Nanobody design against a PilT domain protein from Leptospiraceae

The site on this PilT domain protein posed a problem of mixed chemistry. Its helices and an adjoining loop set leucine, phenylalanine, methionine and proline among lysines and glutamates. A binder had to cover the nonpolar patches while leaving nearby charges and backbone groups with a partner or access to water.

Target sequence, possibly one domain of the full protein: MTYLLDTRALIWFLTEPKKISGKTMKRLLMPETSVYFSSISFWEISLKFSIGKLNLKGGGPDSLLEAAKEQGFKFITVSEQDALGFANVPRHIHSDPFDRMLIWQAVSRGLTLVSAEAQLSEYQALGLKWVW

Starting nanobody, 113 residues: DVQLQASGGGSVQAGGSLRLSCVASQNIFSSKFTGWYRQVPGSQRERVALIHYDFTGYAGSVEGRFTISRDNAKNSIYLQMNNLKPEDSAVYYCRASFFSDYWGQGTQVTVSS

Residues are numbered sequentially along each chain, without an antibody numbering scheme. All structures and binding changes described here were predicted by computation, and none was measured. Each trial edited the incumbent, the best design up to that point, and was compared with it.

In the starting model, the binder's Phe33 in CDR1 lay against target Phe13, Leu14, Leu29 and Gln71. CDR2 covered the region around target Pro17, and CDR3 reached target Ala67, Glu70 and Gln71. From the framework, Arg47 touched target Pro31, the Gly60 backbone hydrogen-bonded to target Glu32, and Glu63 formed a salt bridge with target Lys26.

Trial 1. The binder received tyrosine in place of Phe55 in CDR2 and tryptophan in place of Phe98 in CDR3. Phe55 had rested on target Pro17, Lys18, Gly22 and Met25, while Phe98 had touched target Leu14 and Ala67 and hydrogen-bonded through its backbone to Glu70. Predicted binding was much weaker. The model could not place the variant reliably, and the loss could not be assigned to either edit.

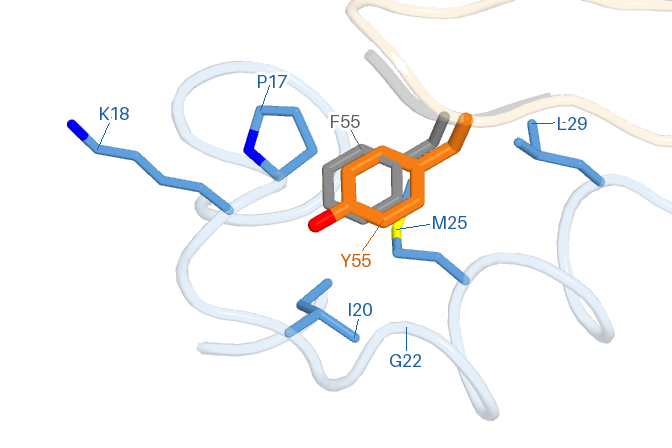
Tyrosine in place of Phe55 near target Pro17, Lys18, Gly22 and Met25, with the old side chain gray, the new one orange and target residues blue. Dashes in these pictures mark polar contacts in a single prediction; only those that persist from model to model count as bonds in the text.

Trial 2. Valine in place of Gly57, a CDR2 residue that grazed target Leu29, was combined with tryptophan in place of Phe98, the ring against target Leu14 and Ala67. The pair was predicted to diminish binding sharply. No dependable complex emerged. Both edits added bulk, but this trial could not show whether either was tolerable alone.

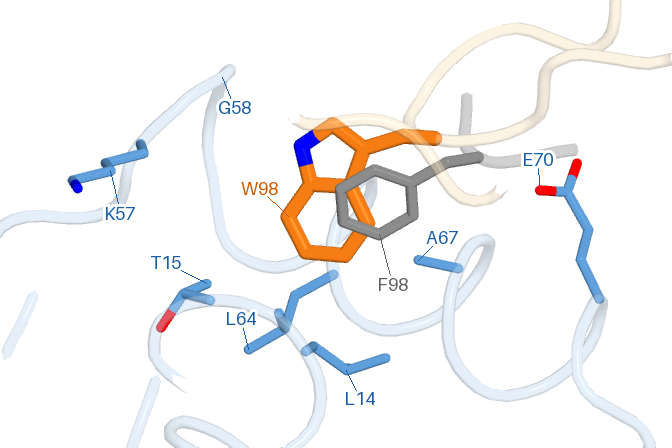
Tryptophan in place of Phe98, with target Leu14, Ala67 and Glu70.

Trial 3. The only edit was tryptophan in place of Phe55, whose ring lay between target Pro17 and Met25. Predicted binding was greatly reduced, and the binder's position became uncertain. The shallow surface over target Gly22 may have fitted a phenyl ring too closely to accept the larger indole.

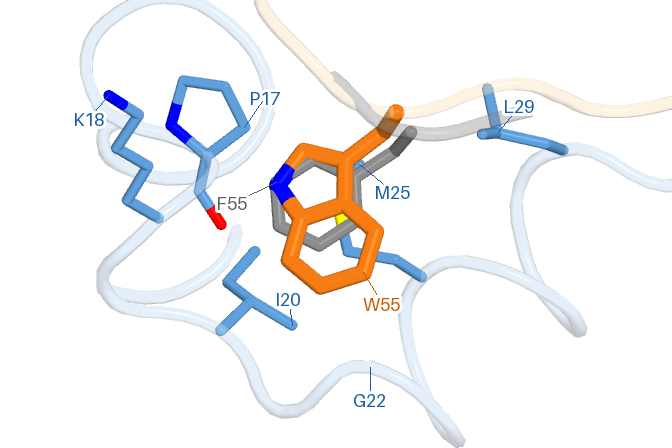
Tryptophan in place of Phe55, with target Pro17, Lys18, Gly22 and Met25.

Trial 4. CDR1 took glutamate in place of Ser30, which had no persistent contact with the target. Predicted binding improved, and this variant became the incumbent. Glu30 also stayed clear of the target, so the contacts did not explain the gain.

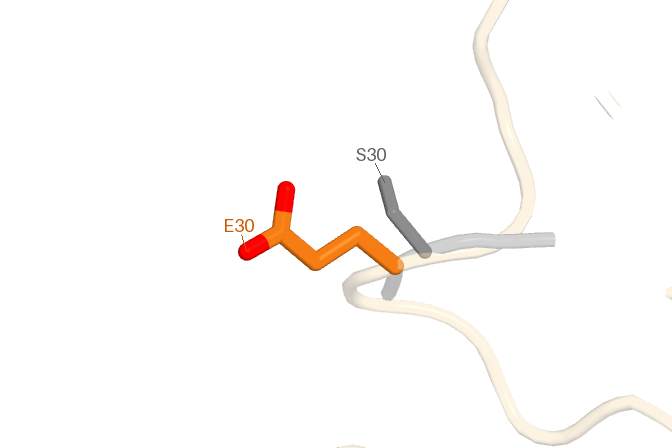
Glutamate in place of Ser30, with no target residue close enough to be drawn.

Trial 5. Lysine went in place of His52 in CDR2. The histidine had hydrogen-bonded to the backbone of target Phe13 and Leu14 and leaned on Pro17. This edit was predicted to diminish binding severely, and it left no trustworthy model of the complex. A long, flexible, charged side chain probably could not reproduce the compact ring's hydrogen-bond geometry in these largely nonpolar surroundings.

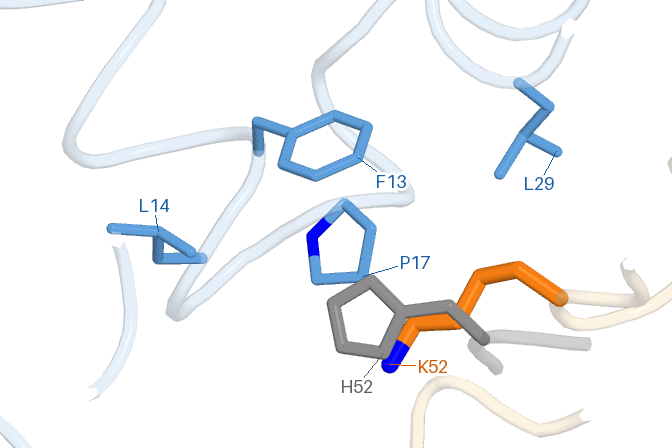
Lysine in place of His52, with target Phe13, Leu14 and Pro17.

Trial 6. Lysine in place of His52, the partner of the target's Phe13 and Leu14 backbone, was joined by arginine in place of Ser100, a CDR3 residue that brushed target Glu70. Predicted binding was far weaker, with no reliable placement. Arginine could in principle pair with that glutamate, but Lys52 had been enough to cause such a loss alone, so little was learned about position 100.

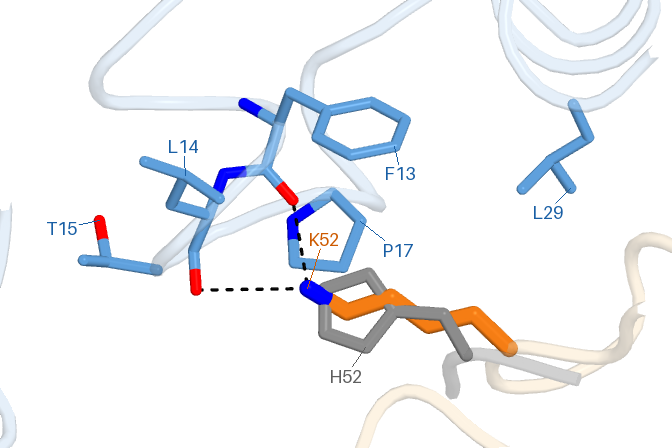
Lysine in place of His52, with target Phe13, Leu14, Thr15 and Pro17.

Trial 7. The edit was alanine in place of Thr56, a CDR2 residue in marginal contact with target Lys26 and Leu29. It was predicted to boost binding and was carried forward alongside Glu30. Ala56 made the same faint contacts. Removing a branched side chain may have eased the loop's fit, though the contacts offered no explanation.

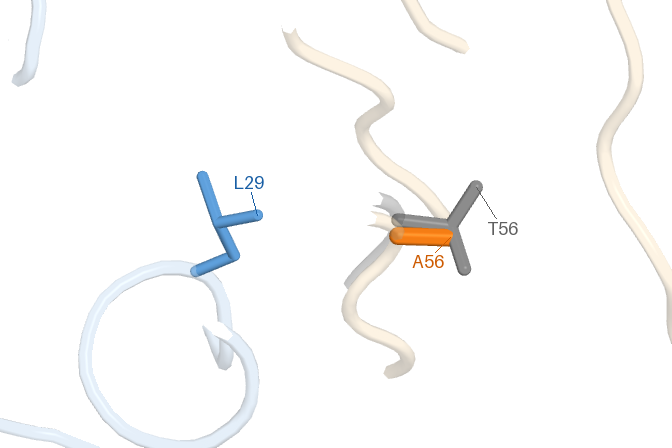
Alanine in place of Thr56, beside target Leu29.

Trial 8. CDR2 received both lysine in place of His52 and tyrosine in place of Phe55, altering the hydrogen bonds to target Phe13 and Leu14 and the ring over target Gly22 and Met25. Predicted binding was heavily reduced, and the model settled on no credible arrangement. Lys52 could again account for the result, leaving the effect of the tyrosine's hydroxyl unresolved.

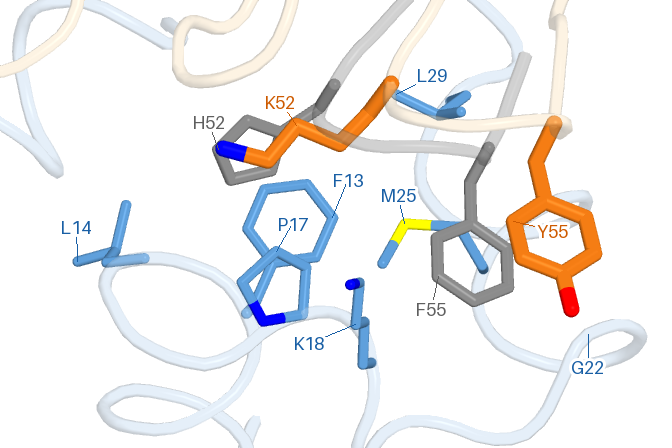
Lysine in place of His52 and tyrosine in place of Phe55, with target Phe13, Leu14, Pro17, Gly22 and Met25.

Trial 9. This trial paired valine in place of Gly57 with glutamate in place of Phe99 in CDR3. Gly57 had skimmed target Lys26 and Leu29. Phe99 had lain against target Gly58, Ser63 and Ala67, with a backbone hydrogen bond to Glu70. Predicted binding was weaker. Val57 pressed against target Lys26, Leu29 and Met30, and Glu99 hydrogen-bonded to target Ser63 and the Gly59 backbone. However, the binder's Ala59 lost its contact with target Pro31, and its Gly60 lost the bond to target Glu32, suggesting that this stretch had been displaced.

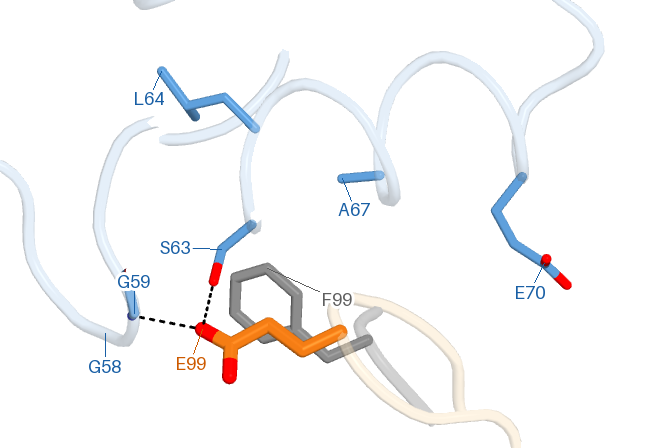
Glutamate in place of Phe99, with target Gly59, Ser63, Ala67 and Glu70.

Trial 10. Proline was tried in place of Phe98, which covered target Leu14 and Ala67 and bonded through its backbone to Glu70. Predicted binding was drastically reduced, and no convincing complex was found. Proline lacks both a broad aromatic face and a backbone NH, and it restricts loop shape. Any of these could have mattered.

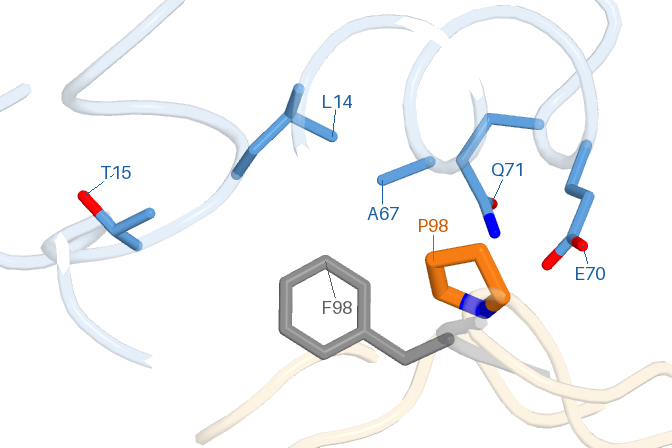
Proline in place of Phe98, with target Leu14, Ala67 and Glu70.

Trial 11. Valine in place of Gly57, which lay just within reach of target Lys26 and Leu29, was tested alone. Predicted binding was much weaker. Val57 met target Lys26, Leu29 and Met30, and the binder's Tyr53 gained contact with target Thr15, but the contacts with target Pro31 and Glu32 vanished as in trial 9. The valine seemed to act as a wedge, making local contacts at the expense of its neighbours' hold.

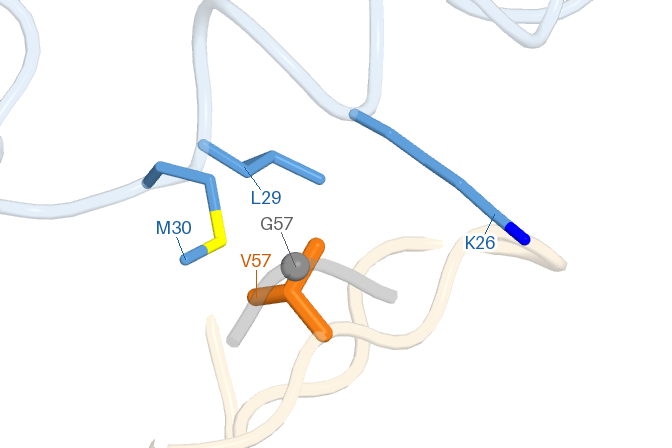
Valine in place of Gly57, with target Lys26, Leu29 and Met30.

Trial 12. Leucine in place of Ile28, a CDR1 residue without steady target contact, accompanied glutamate in place of Phe99, the ring on target Gly58, Ser63 and Ala67. Predicted binding was essentially unchanged, and the incumbent stayed. Neither new residue held a lasting contact. The phenyl ring at 99 therefore appeared dispensable, unless Leu28 had offset its loss.

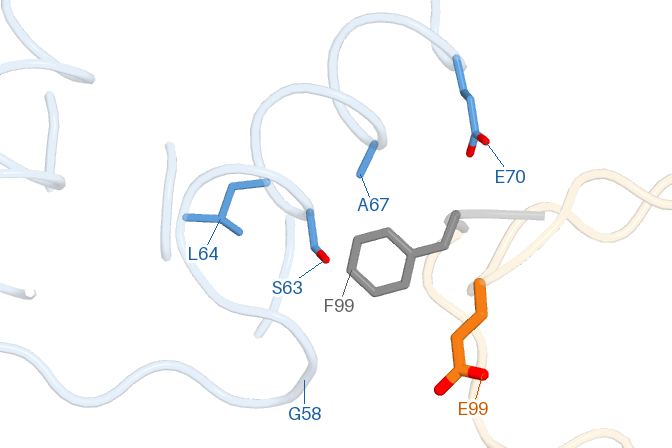
Glutamate in place of Phe99, with target Gly58, Ser63 and Ala67.

Trial 13. The binder took lysine in place of Gly57, which sat lightly against target Lys26 and Leu29. The edit was predicted to diminish binding greatly, and the variant could not be positioned with confidence. Repulsion from target Lys26 was possible, but the loss with neutral valine suggested a shared cause: too little room, or a backbone shape that needed glycine.

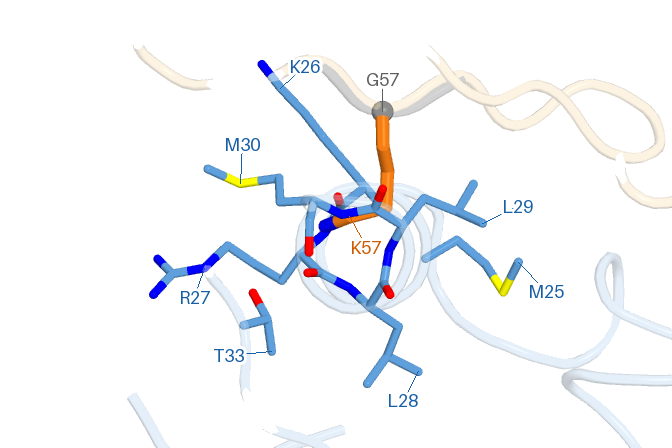
Lysine in place of Gly57, laid onto the earlier design's pose near target Lys26, Leu29 and Met30.

Trial 14. The edit was tryptophan in place of Tyr53, a CDR2 residue resting on target Pro17. Predicted binding was reduced. Trp53 touched the same proline and gained no new partner. The tyrosine had hydrogen-bonded to the target's Thr15 backbone in the starting model, but that bond was not evident in the incumbent, so the contacts left the loss unexplained.

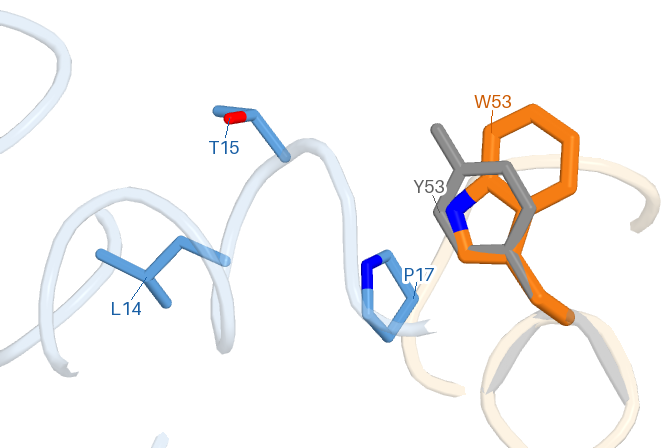
Tryptophan in place of Tyr53, with target Thr15 and Pro17.

Trial 15. Tryptophan in place of Lys32, a CDR1 residue with no stable target contact, came with glutamate in place of Phe99, which lay on target Gly58, Ser63 and Ala67. Predicted binding was stronger, and both edits entered the incumbent. Trp32 stayed off the target, while Glu99 touched and hydrogen-bonded to target Ser63. The binder's Arg47 gained a hydrogen bond to the target's Met30 backbone, and its Arg95 formed a salt bridge with target Glu70. Since Glu99 had brought no gain alongside Leu28, Trp32 may have helped indirectly, but neither edit was tested alone.

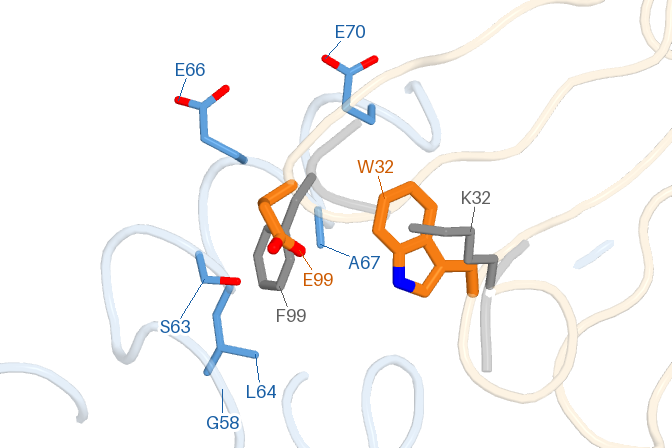
Glutamate in place of Phe99 and tryptophan in place of Lys32, with target Ser63, Glu66, Ala67 and Glu70.

Trial 16. CDR3 received tryptophan in place of Phe98 and serine in place of Asp101. Phe98 had covered target Leu14 and Ala67, and Asp101 had sat against the like charge of target Glu70. The pair was predicted to boost binding and was kept. Trp98 retained the nonpolar contacts and added a backbone hydrogen bond to target Gln71. Ser101 bonded to target Glu70 through both side chain and backbone, and Glu99 reached target Glu66. Trading repulsion for hydrogen bonding was a plausible cause, though the edits were not separated. The losses in trials 1 and 2 thus reflected no general intolerance of Trp98.

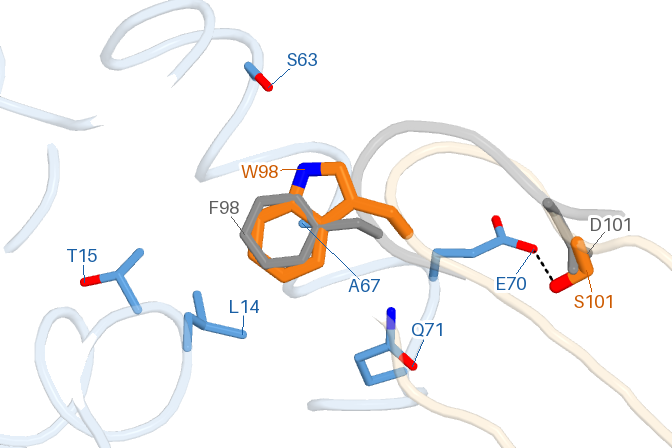
Tryptophan in place of Phe98 and serine in place of Asp101, with target Leu14, Ala67, Glu70 and Gln71.

Trial 17. Methionine was put in place of Leu50, a CDR2 residue lying against target Leu29. Predicted binding was about the same, so Leu50 remained. Met50 kept that contact, while His52 gained one with target Leu29 and Trp98 with target Thr15. Either nonpolar side chain apparently served here.

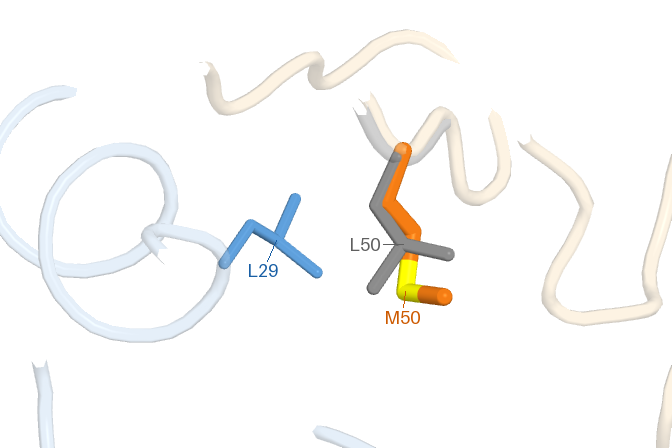
Methionine in place of Leu50, beside target Leu29.

The best design overall came from trial 16 and carried Glu30, Trp32, Ala56, Trp98, Glu99 and Ser101. Its interface was modelled with confidence, and its predicted binding was far stronger than that of the starting nanobody.

Final sequence: DVQLQASGGGSVQAGGSLRLSCVASQNIFESWFTGWYRQVPGSQRERVALIHYDFAGYAGSVEGRFTISRDNAKNSIYLQMNNLKPEDSAVYYCRASWESSYWGQGTQVTVSS

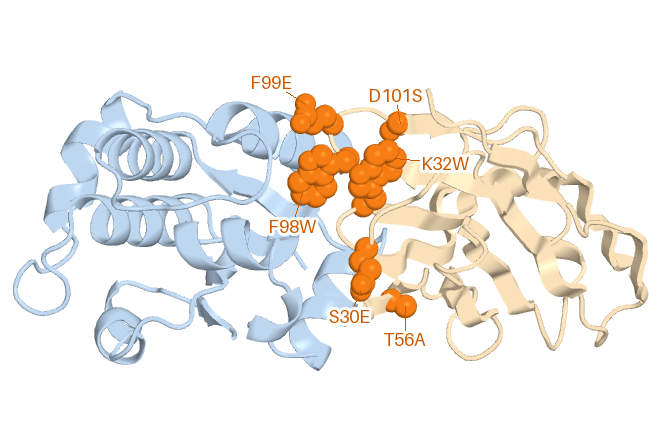
The final complex, with the target pale blue, the binder pale orange and the side chains that differ from the start as orange spheres.

Taken together, the predictions favored keeping the core of CDR2: histidine at 52 for the target's Phe13 and Leu14 backbone, tyrosine at 53 by target Thr15 and Pro17, and phenylalanine at 55 over target Gly22 and Met25. Glycine at 57 appeared to let the following residues reach target Pro31 and Glu32. Target Leu29 accepted leucine or methionine at binder position 50. Phe33 and the framework's Arg47 and Glu63 also carried the modelled interface, but were never varied.

In CDR3, the predictions favored an aromatic ring at 98 against target Leu14 and Ala67, with polar partners around it: Ser97 for target Gln71, and Arg95 and a neutral hydrogen-bond donor at 101 for target Glu70. Position 99 could take glutamate beside target Ser63. Glu30, Ala56 and, in combination, Trp32 were favored for reasons the contacts did not reveal. The predictions argued against lysine at 52, tryptophan at 53 or 55, valine or lysine at 57, proline at 98 and, less certainly, an acidic side chain at 101 facing the target's Glu70.